# A nanobody against a Streblomastix adaptin-like domain, one replacement at a time

The starting design is a 115-residue nanobody (VHH) that sits with its CDR2 and CDR3 against a helical surface of the target, the clathrin/coatomer adaptor adaptin-like N-terminal domain-containing protein from Streblomastix strix. Every structure and binding effect described here is computed rather than measured.

Target sequence: MTEYDGITKIYELFKRKLDKYIVNKATLCLGQLFKAREINDSEMRKDIIKHLKTLINDEDEWIKIDSILRLYDLAQNEVNKAEIEKDGFVIPT

Starting nanobody: QLQLVESGGGLVQAGGSMRLSCAASRNIRGFALGWHRQAPGKQRELVAKILGSITATADSVKGRFTISRDNTKNTVYLQMNSLKVEDTAVYYCAAVDPFTTELYWGQGTQVTVSS

Here is the predicted structure of the unmutated complex.
Amino acid sequence: MTEYDGITKIYELFKRKLDKYIVNKATLCLGQLFKAREINDSEMRKDIIKHLKTLINDEDEWIKIDSILRLYDLAQNEVNKAEIEKDGFVIPT
Amino acid sequence: QLQLVESGGGLVQAGGSMRLSCAASRNIRGFALGWHRQAPGKQRELVAKILGSITATADSVKGRFTISRDNTKNTVYLQMNSLKVEDTAVYYCAAVDPFTTELYWGQGTQVTVSS
Repeated sequence: MTEYDGITKIYELFKRKLDKYIVNKATLCLGQLFKAREINDSEMRKDIIKHLKTLINDEDEWIKIDSILRLYDLAQNEVNKAEIEKDGFVIPT
Repeated sequence: QLQLVESGGGLVQAGGSMRLSCAASRNIRGFALGWHRQAPGKQRELVAKILGSITATADSVKGRFTISRDNTKNTVYLQMNSLKVEDTAVYYCAAVDPFTTELYWGQGTQVTVSS
């Protein structure tokens, strides 16, 4: 399976919205796969970043830390950073 | 550059306690810090992490392991209680600078839990 095929399958799981656990795991997994690279698909970029922003306030501390770190990873890329910083959003320190 | 040096490992009886230390070569305030372990023939796994005031532990060690930090000593700790034979592994300290995303590892310290 190519990396492209894996990304596509994970994003399809995200879009199906089956339950919170699956959506959270897909989001964190995509953040890890992209790291500092541009999420080229604008819909995916918006979806994943929006969901990561909700996860920074999750009750599970494991998810909280992971989501903050994935946002810092993505912010290394200028296109992802611009999406993250919309509406004045600041990644927690 | 950041160097991490683990200490405190060794041999302990099951049910016992041990505290690992990880000394950083410079200020680690703001870094994400974690402890990983690798048992023989197994993949390395993250068992505890800390970012700011938020700490988390893996399910396999929940309630038994506690991560903490002492910023005045640039040191992160792993308190391990109620140790089991399956906790036997090499334990690694890891640090991430969130702004650069650069990852740093220590050399590892062996923990052996005997029954």

Numbering runs sequentially along each chain and follows no antibody scheme. In CDR2, binder Lys49, Leu51, Ile54 and Ala56 cover a patch formed by target Glu61, Trp62, Lys64, Ile65 and Ile68, and Lys49 forms a salt bridge with target Asp66. Framework Leu46 also meets target Trp62, and Ala32 in CDR1 touches target Leu69. In CDR3, binder Pro98, Phe99 and Thr101 lie across target Tyr72, Asp73 and Gln76.

Each mutant is made from, and compared with, the current lead, which is initially this design.

## CDR3 near target Gln76 and CDR2 near target Lys64

Thr100Arg replaces a binder threonine that only grazes target Gln76. The change is predicted to hurt binding. The mutant cannot be placed reliably on the target, so its contacts are unknown. Possibly a long side chain suits this part of the loop less well than a compact one.

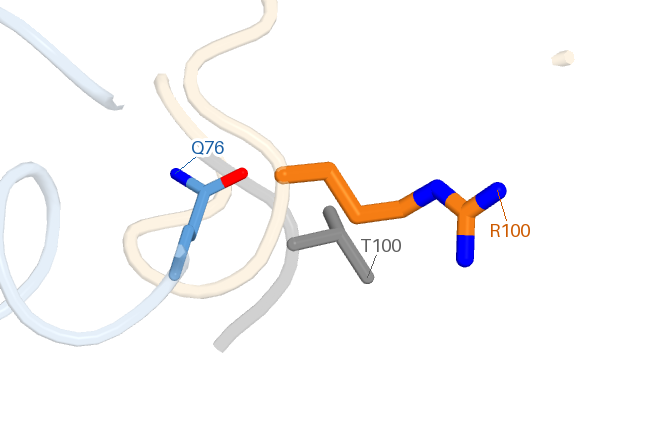
Thr100Arg beside target Gln76, with the old side chain in gray, the new one in orange and the target's residues in blue. Here and below, any dashes link polar atoms that lie close in one sampled model; the discussion ignores those that don't recur across predictions.

Ile54Trp alters a CDR2 residue that rests against target Glu61, Lys64 and Ile65. This variant's predicted affinity drops sharply. No dependable bound arrangement emerges, and a reasonable guess is that the indole ring is too large to fit against the helix.

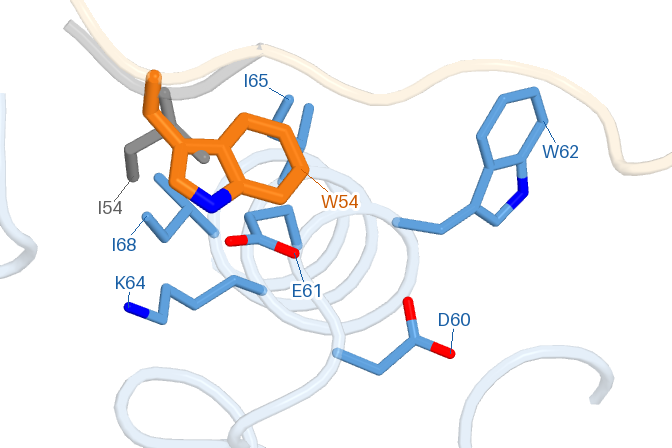
Ile54Trp laid onto the earlier design's pose, with target residues including Glu61, Lys64 and Ile65.

Thr100His puts an imidazole ring in place of the threonine at the fringe of target Gln76. This form is expected to grip the target less tightly. Its position is uncertain too. Histidine is mostly uncharged at neutral pH, so size or shape seems a likelier shared problem with arginine than charge.

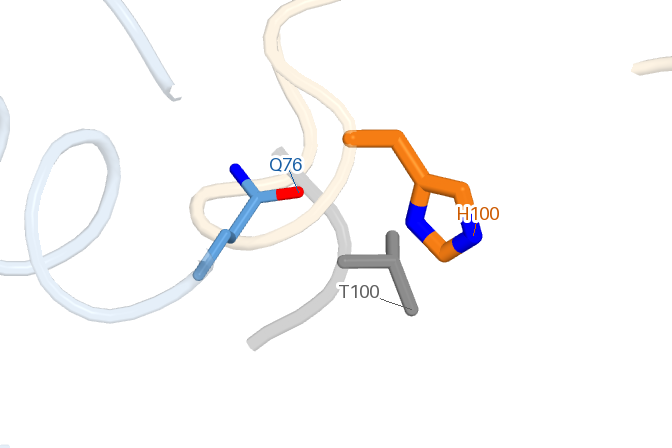
Thr100His next to target Gln76.

## CDR3 against target Tyr72

Pro98Leu replaces a binder proline that leans on target Tyr72. The change is predicted to help binding greatly, and the mutant becomes the current lead. Leu98 still lies against Tyr72, while binder Ala32 loses its contact with target Leu69. Since leucine gains no new partner, the contacts alone do not explain such a large effect. It may cover the aromatic ring better, or removing proline's backbone constraint may let CDR3 settle more comfortably.

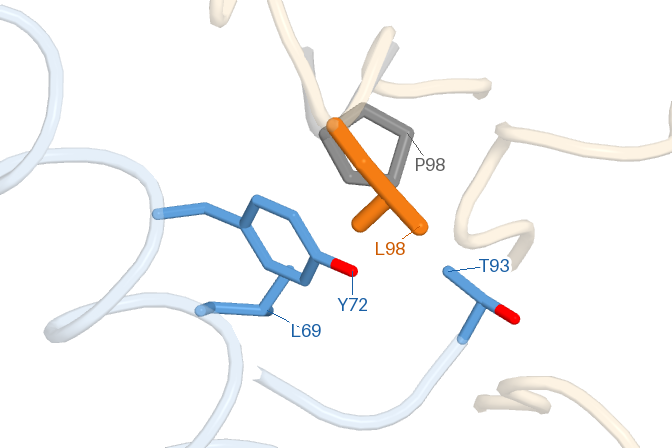
Pro98Leu with target Leu69, Tyr72 and Thr93.

## The rim of the interface

Thr55Ala trims a CDR2 residue in marginal contact with target Glu61 and Ile65. Computed affinity increases, and the replacement joins Leu98 in the current lead. Ala55 only brushes Glu61, so the benefit is probably indirect, perhaps a more favorable loop shape for its neighbors Ile54 and Ala56.

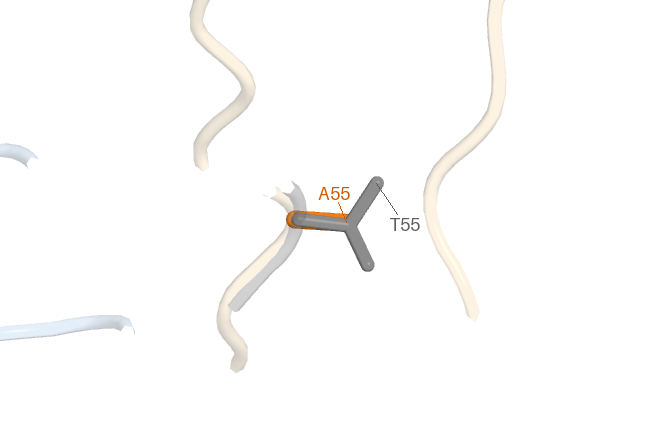
Thr55Ala, with no target residue close enough to be drawn.

Thr100Leu puts a hydrophobic side chain where the binder's threonine skims target Gln76. The leucine form is modelled to hold the target less tightly. Its contact with Gln76 remains just as faint. Charged, aromatic and aliphatic replacements all rank below threonine, which suggests that its small, branched, polar side chain serves the loop itself.

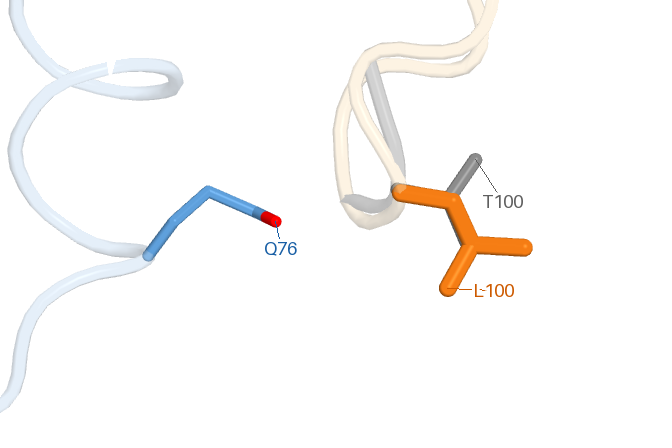
Thr100Leu beside target Gln76.

## CDR2 over target Glu61, Trp62 and Ile65

Ala56Ser adds a hydroxyl to a binder methyl group nestled against target Glu61 and Trp62. The change is predicted to hurt binding badly. There is no trustworthy model of the complex to inspect, but a snug site may lack room for the extra oxygen, or may strip it of water without supplying a hydrogen bond partner.

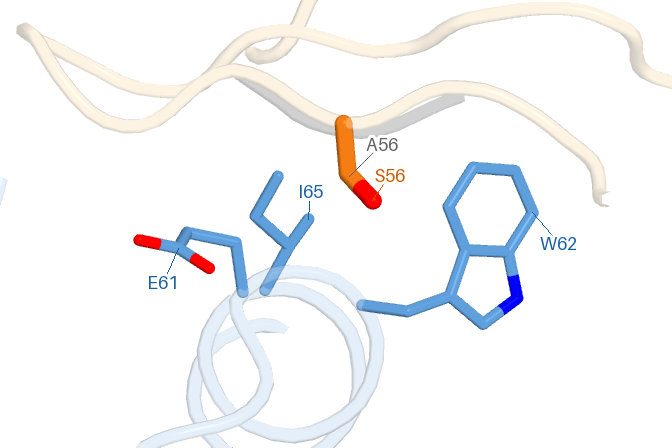
Ala56Ser with target Glu61, Trp62 and Ile65.

Ile54Ala removes most of the side chain that spans target Glu61, Lys64 and Ile65. Predicted affinity is roughly maintained, and the current lead keeps isoleucine. Ala54 touches only Ile65, so the contacts with Glu61 and Lys64 apparently add little. Taken with the tryptophan mutant, this suggests a position that tolerates losing bulk far better than gaining it.

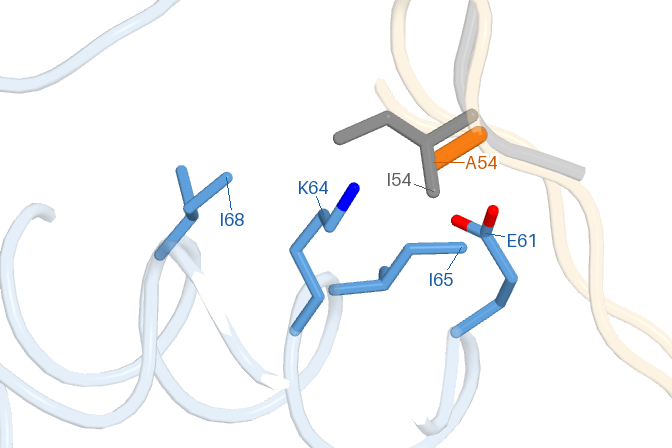
Ile54Ala with target Glu61, Lys64, Ile65 and Ile68.

Ala56Trp places the largest side chain where the binder's alanine meets target Glu61 and Trp62. This form is expected to grip far less tightly, and it finds no convincing position on the target. With both serine and tryptophan faring so poorly, the simplest inference is that the chains approach too closely here for much more than a methyl group.

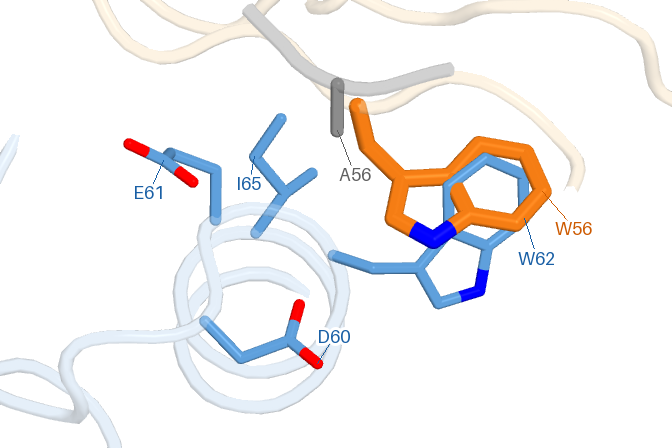
Ala56Trp laid onto the earlier design's pose, with target Asp60, Glu61, Trp62 and Ile65.

## CDR2 at target Ile65 and Ile68

Leu51Tyr exchanges a binder leucine seated on target Ile65 and Ile68 for an aromatic residue. In the prediction, the change hurts binding severely. Tyr51 nevertheless keeps both isoleucine contacts, reaches target Thr93 and hydrogen bonds to the backbone of target Pro92 and Thr93. Those added contacts do not account for the result. Fitting a rigid ring and burying its hydroxyl may cost more than the new bonds return.

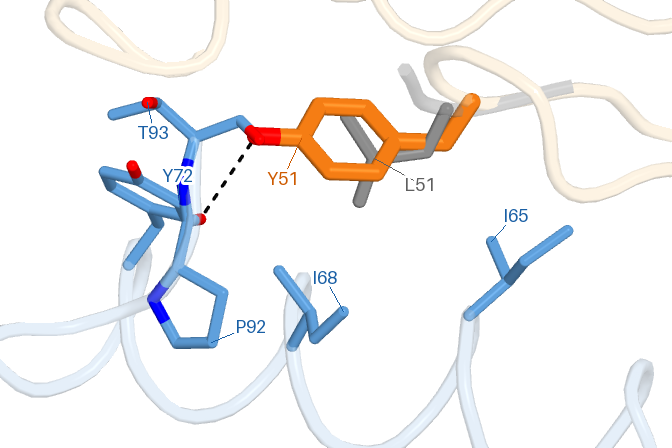
Leu51Tyr among target Ile65, Ile68, Tyr72, Pro92 and Thr93.

Leu51Val shortens the same leucine, which bridges the two target isoleucines. The variant's computed affinity decreases. Val51 retains Ile65 but no longer reaches Ile68, suggesting that the side chain needs leucine's length as well as its hydrophobic character.

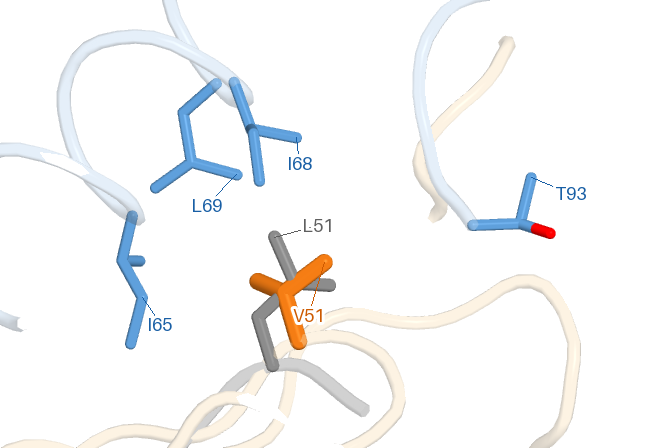
Leu51Val with target Ile65, Ile68, Leu69 and Thr93.

## Around target Trp62 and Asp66

Thr57Tyr enlarges a CDR2 residue that has only a glancing contact with target Trp62. The tyrosine form is predicted to hold the target less firmly. The new ring hardly engages Trp62 either, and binder Ala58, which rests on that tryptophan in the current lead, loses its contact. The added bulk may disturb a neighbor's packing while contributing little of its own.

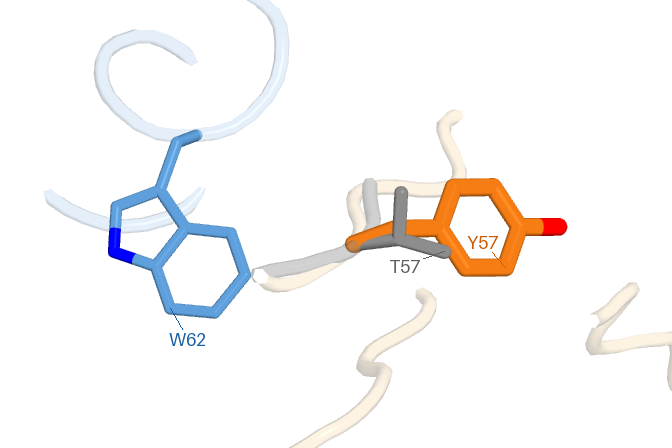
Thr57Tyr beside target Trp62.

Lys49Thr replaces the binder lysine that lies along target Trp62 and Ile65 and pairs with target Asp66. The change is computed to hurt binding. Thr49 keeps the Trp62 and Ile65 contacts, but the salt bridge is gone. Elsewhere, binder Leu51 gains contacts with target Leu69 and Thr93, and the backbone of binder Thr57 hydrogen bonds to Trp62, while binder Ala58 parts from it. These adjustments apparently cannot make up for the lost charge pair.

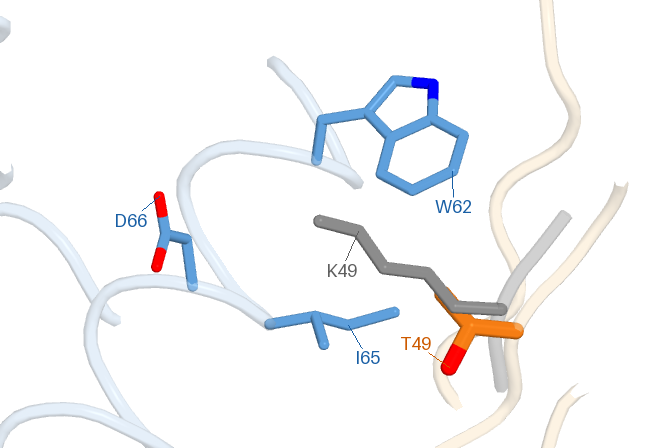
Lys49Thr with target Trp62, Ile65 and Asp66.

## Along the target helix from Ile65 to Gln76

Phe99Tyr adds a hydroxyl to a CDR3 residue that sits against target Tyr72 and makes a backbone hydrogen bond to target Gln76. Modelled affinity stays about the same, so the current lead keeps phenylalanine. Tyr99 preserves the Tyr72 contact without the hydrogen bond, which suggests that the shared aromatic ring matters more than that bond.

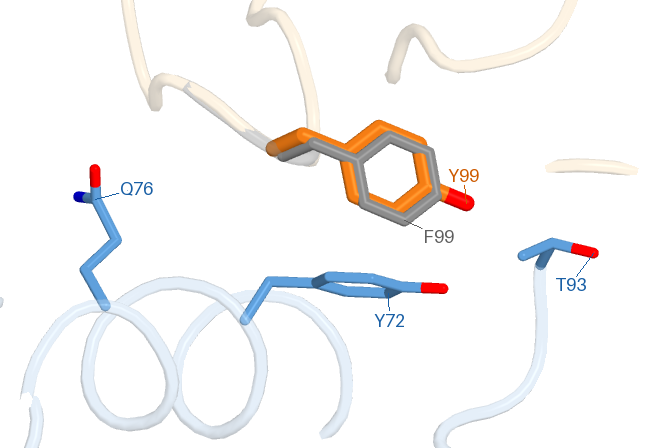
Phe99Tyr with target Tyr72, Gln76 and Thr93.

Leu51Ser puts a small polar residue where the binder's leucine covers target Ile65 and Ile68. This form is expected to grip the target much less tightly. Its placement is too uncertain to assign contacts, but serine presumably leaves the hydrophobic patch poorly covered. That fits the order at this position: leucine ranks first, valine lower, and both bulky tyrosine and small serine far below leucine.

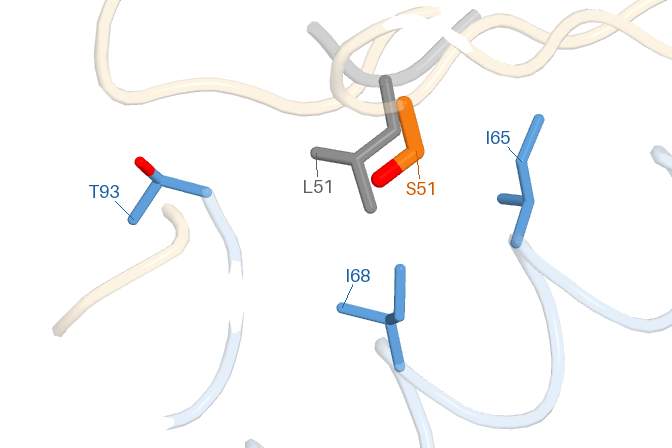
Leu51Ser laid onto the earlier design's pose, with target Ile65, Ile68 and Thr93.

Thr101Ser removes a methyl group from a CDR3 residue pressed against target Asp73 and Gln76. The change is predicted to help binding and is carried into the current lead. Ser101 hydrogen bonds to both residues, where threonine simply rested on them. Without the methyl, the hydroxyl is probably freer to turn toward these polar partners.

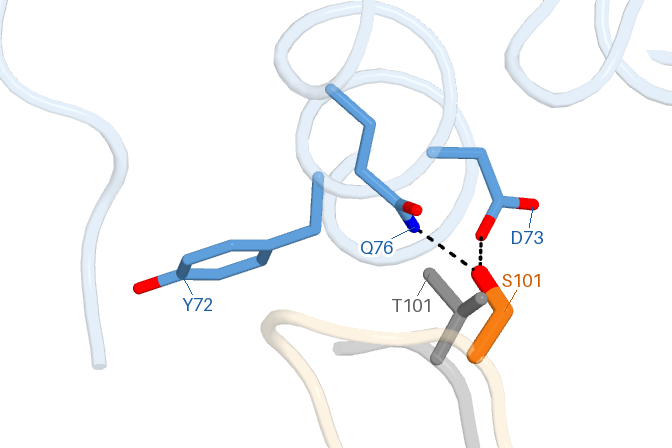
Thr101Ser with target Tyr72, Asp73 and Gln76.

## The whole interface

The best design of the series is Thr55Ala + Pro98Leu + Thr101Ser. It is predicted to bind far better than the starting nanobody, and its interface is modelled with confidence.

Final sequence: QLQLVESGGGLVQAGGSMRLSCAASRNIRGFALGWHRQAPGKQRELVAKILGSIAATADSVKGRFTISRDNTKNTVYLQMNSLKVEDTAVYYCAAVDLFTSELYWGQGTQVTVSS

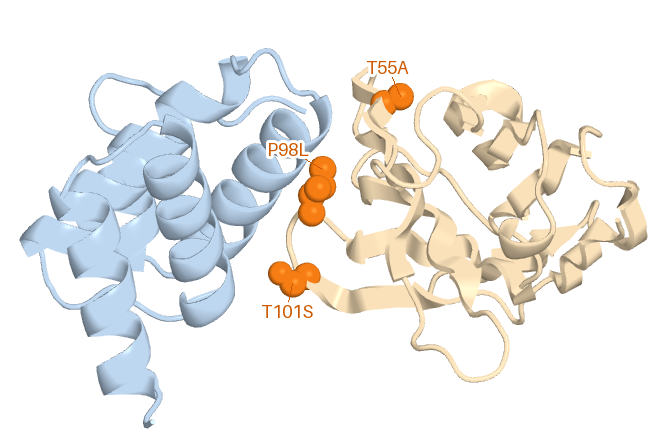
The final complex, with the target in pale blue, the binder in pale orange and the side chains of Ala55, Leu98 and Ser101 as orange spheres.

On the CDR2 side, the predictions favor a close, largely hydrophobic fit around target Trp62, Ile65 and Ile68. Binder Leu46, Lys49, Ala56 and Ala58 surround the tryptophan, and the lysine also supplies a positive charge for target Asp66. Binder position 51 does best with leucine, which reaches both target isoleucines, and position 56 with alanine. Position 54 accepts isoleucine or alanine, and alanine is preferred to threonine at 55.

On the CDR3 side, they favor leucine at 98 and an aromatic ring at 99 against target Tyr72, a threonine left in place at 100, and serine at 101 to hydrogen bond with target Asp73 and Gln76.

The predictions argue against large aromatics at binder positions 51, 54, 56 and 57, against shortening Leu51, and against adding even a hydroxyl to Ala56. They also disfavor larger side chains at 100 and giving up the Lys49 salt bridge.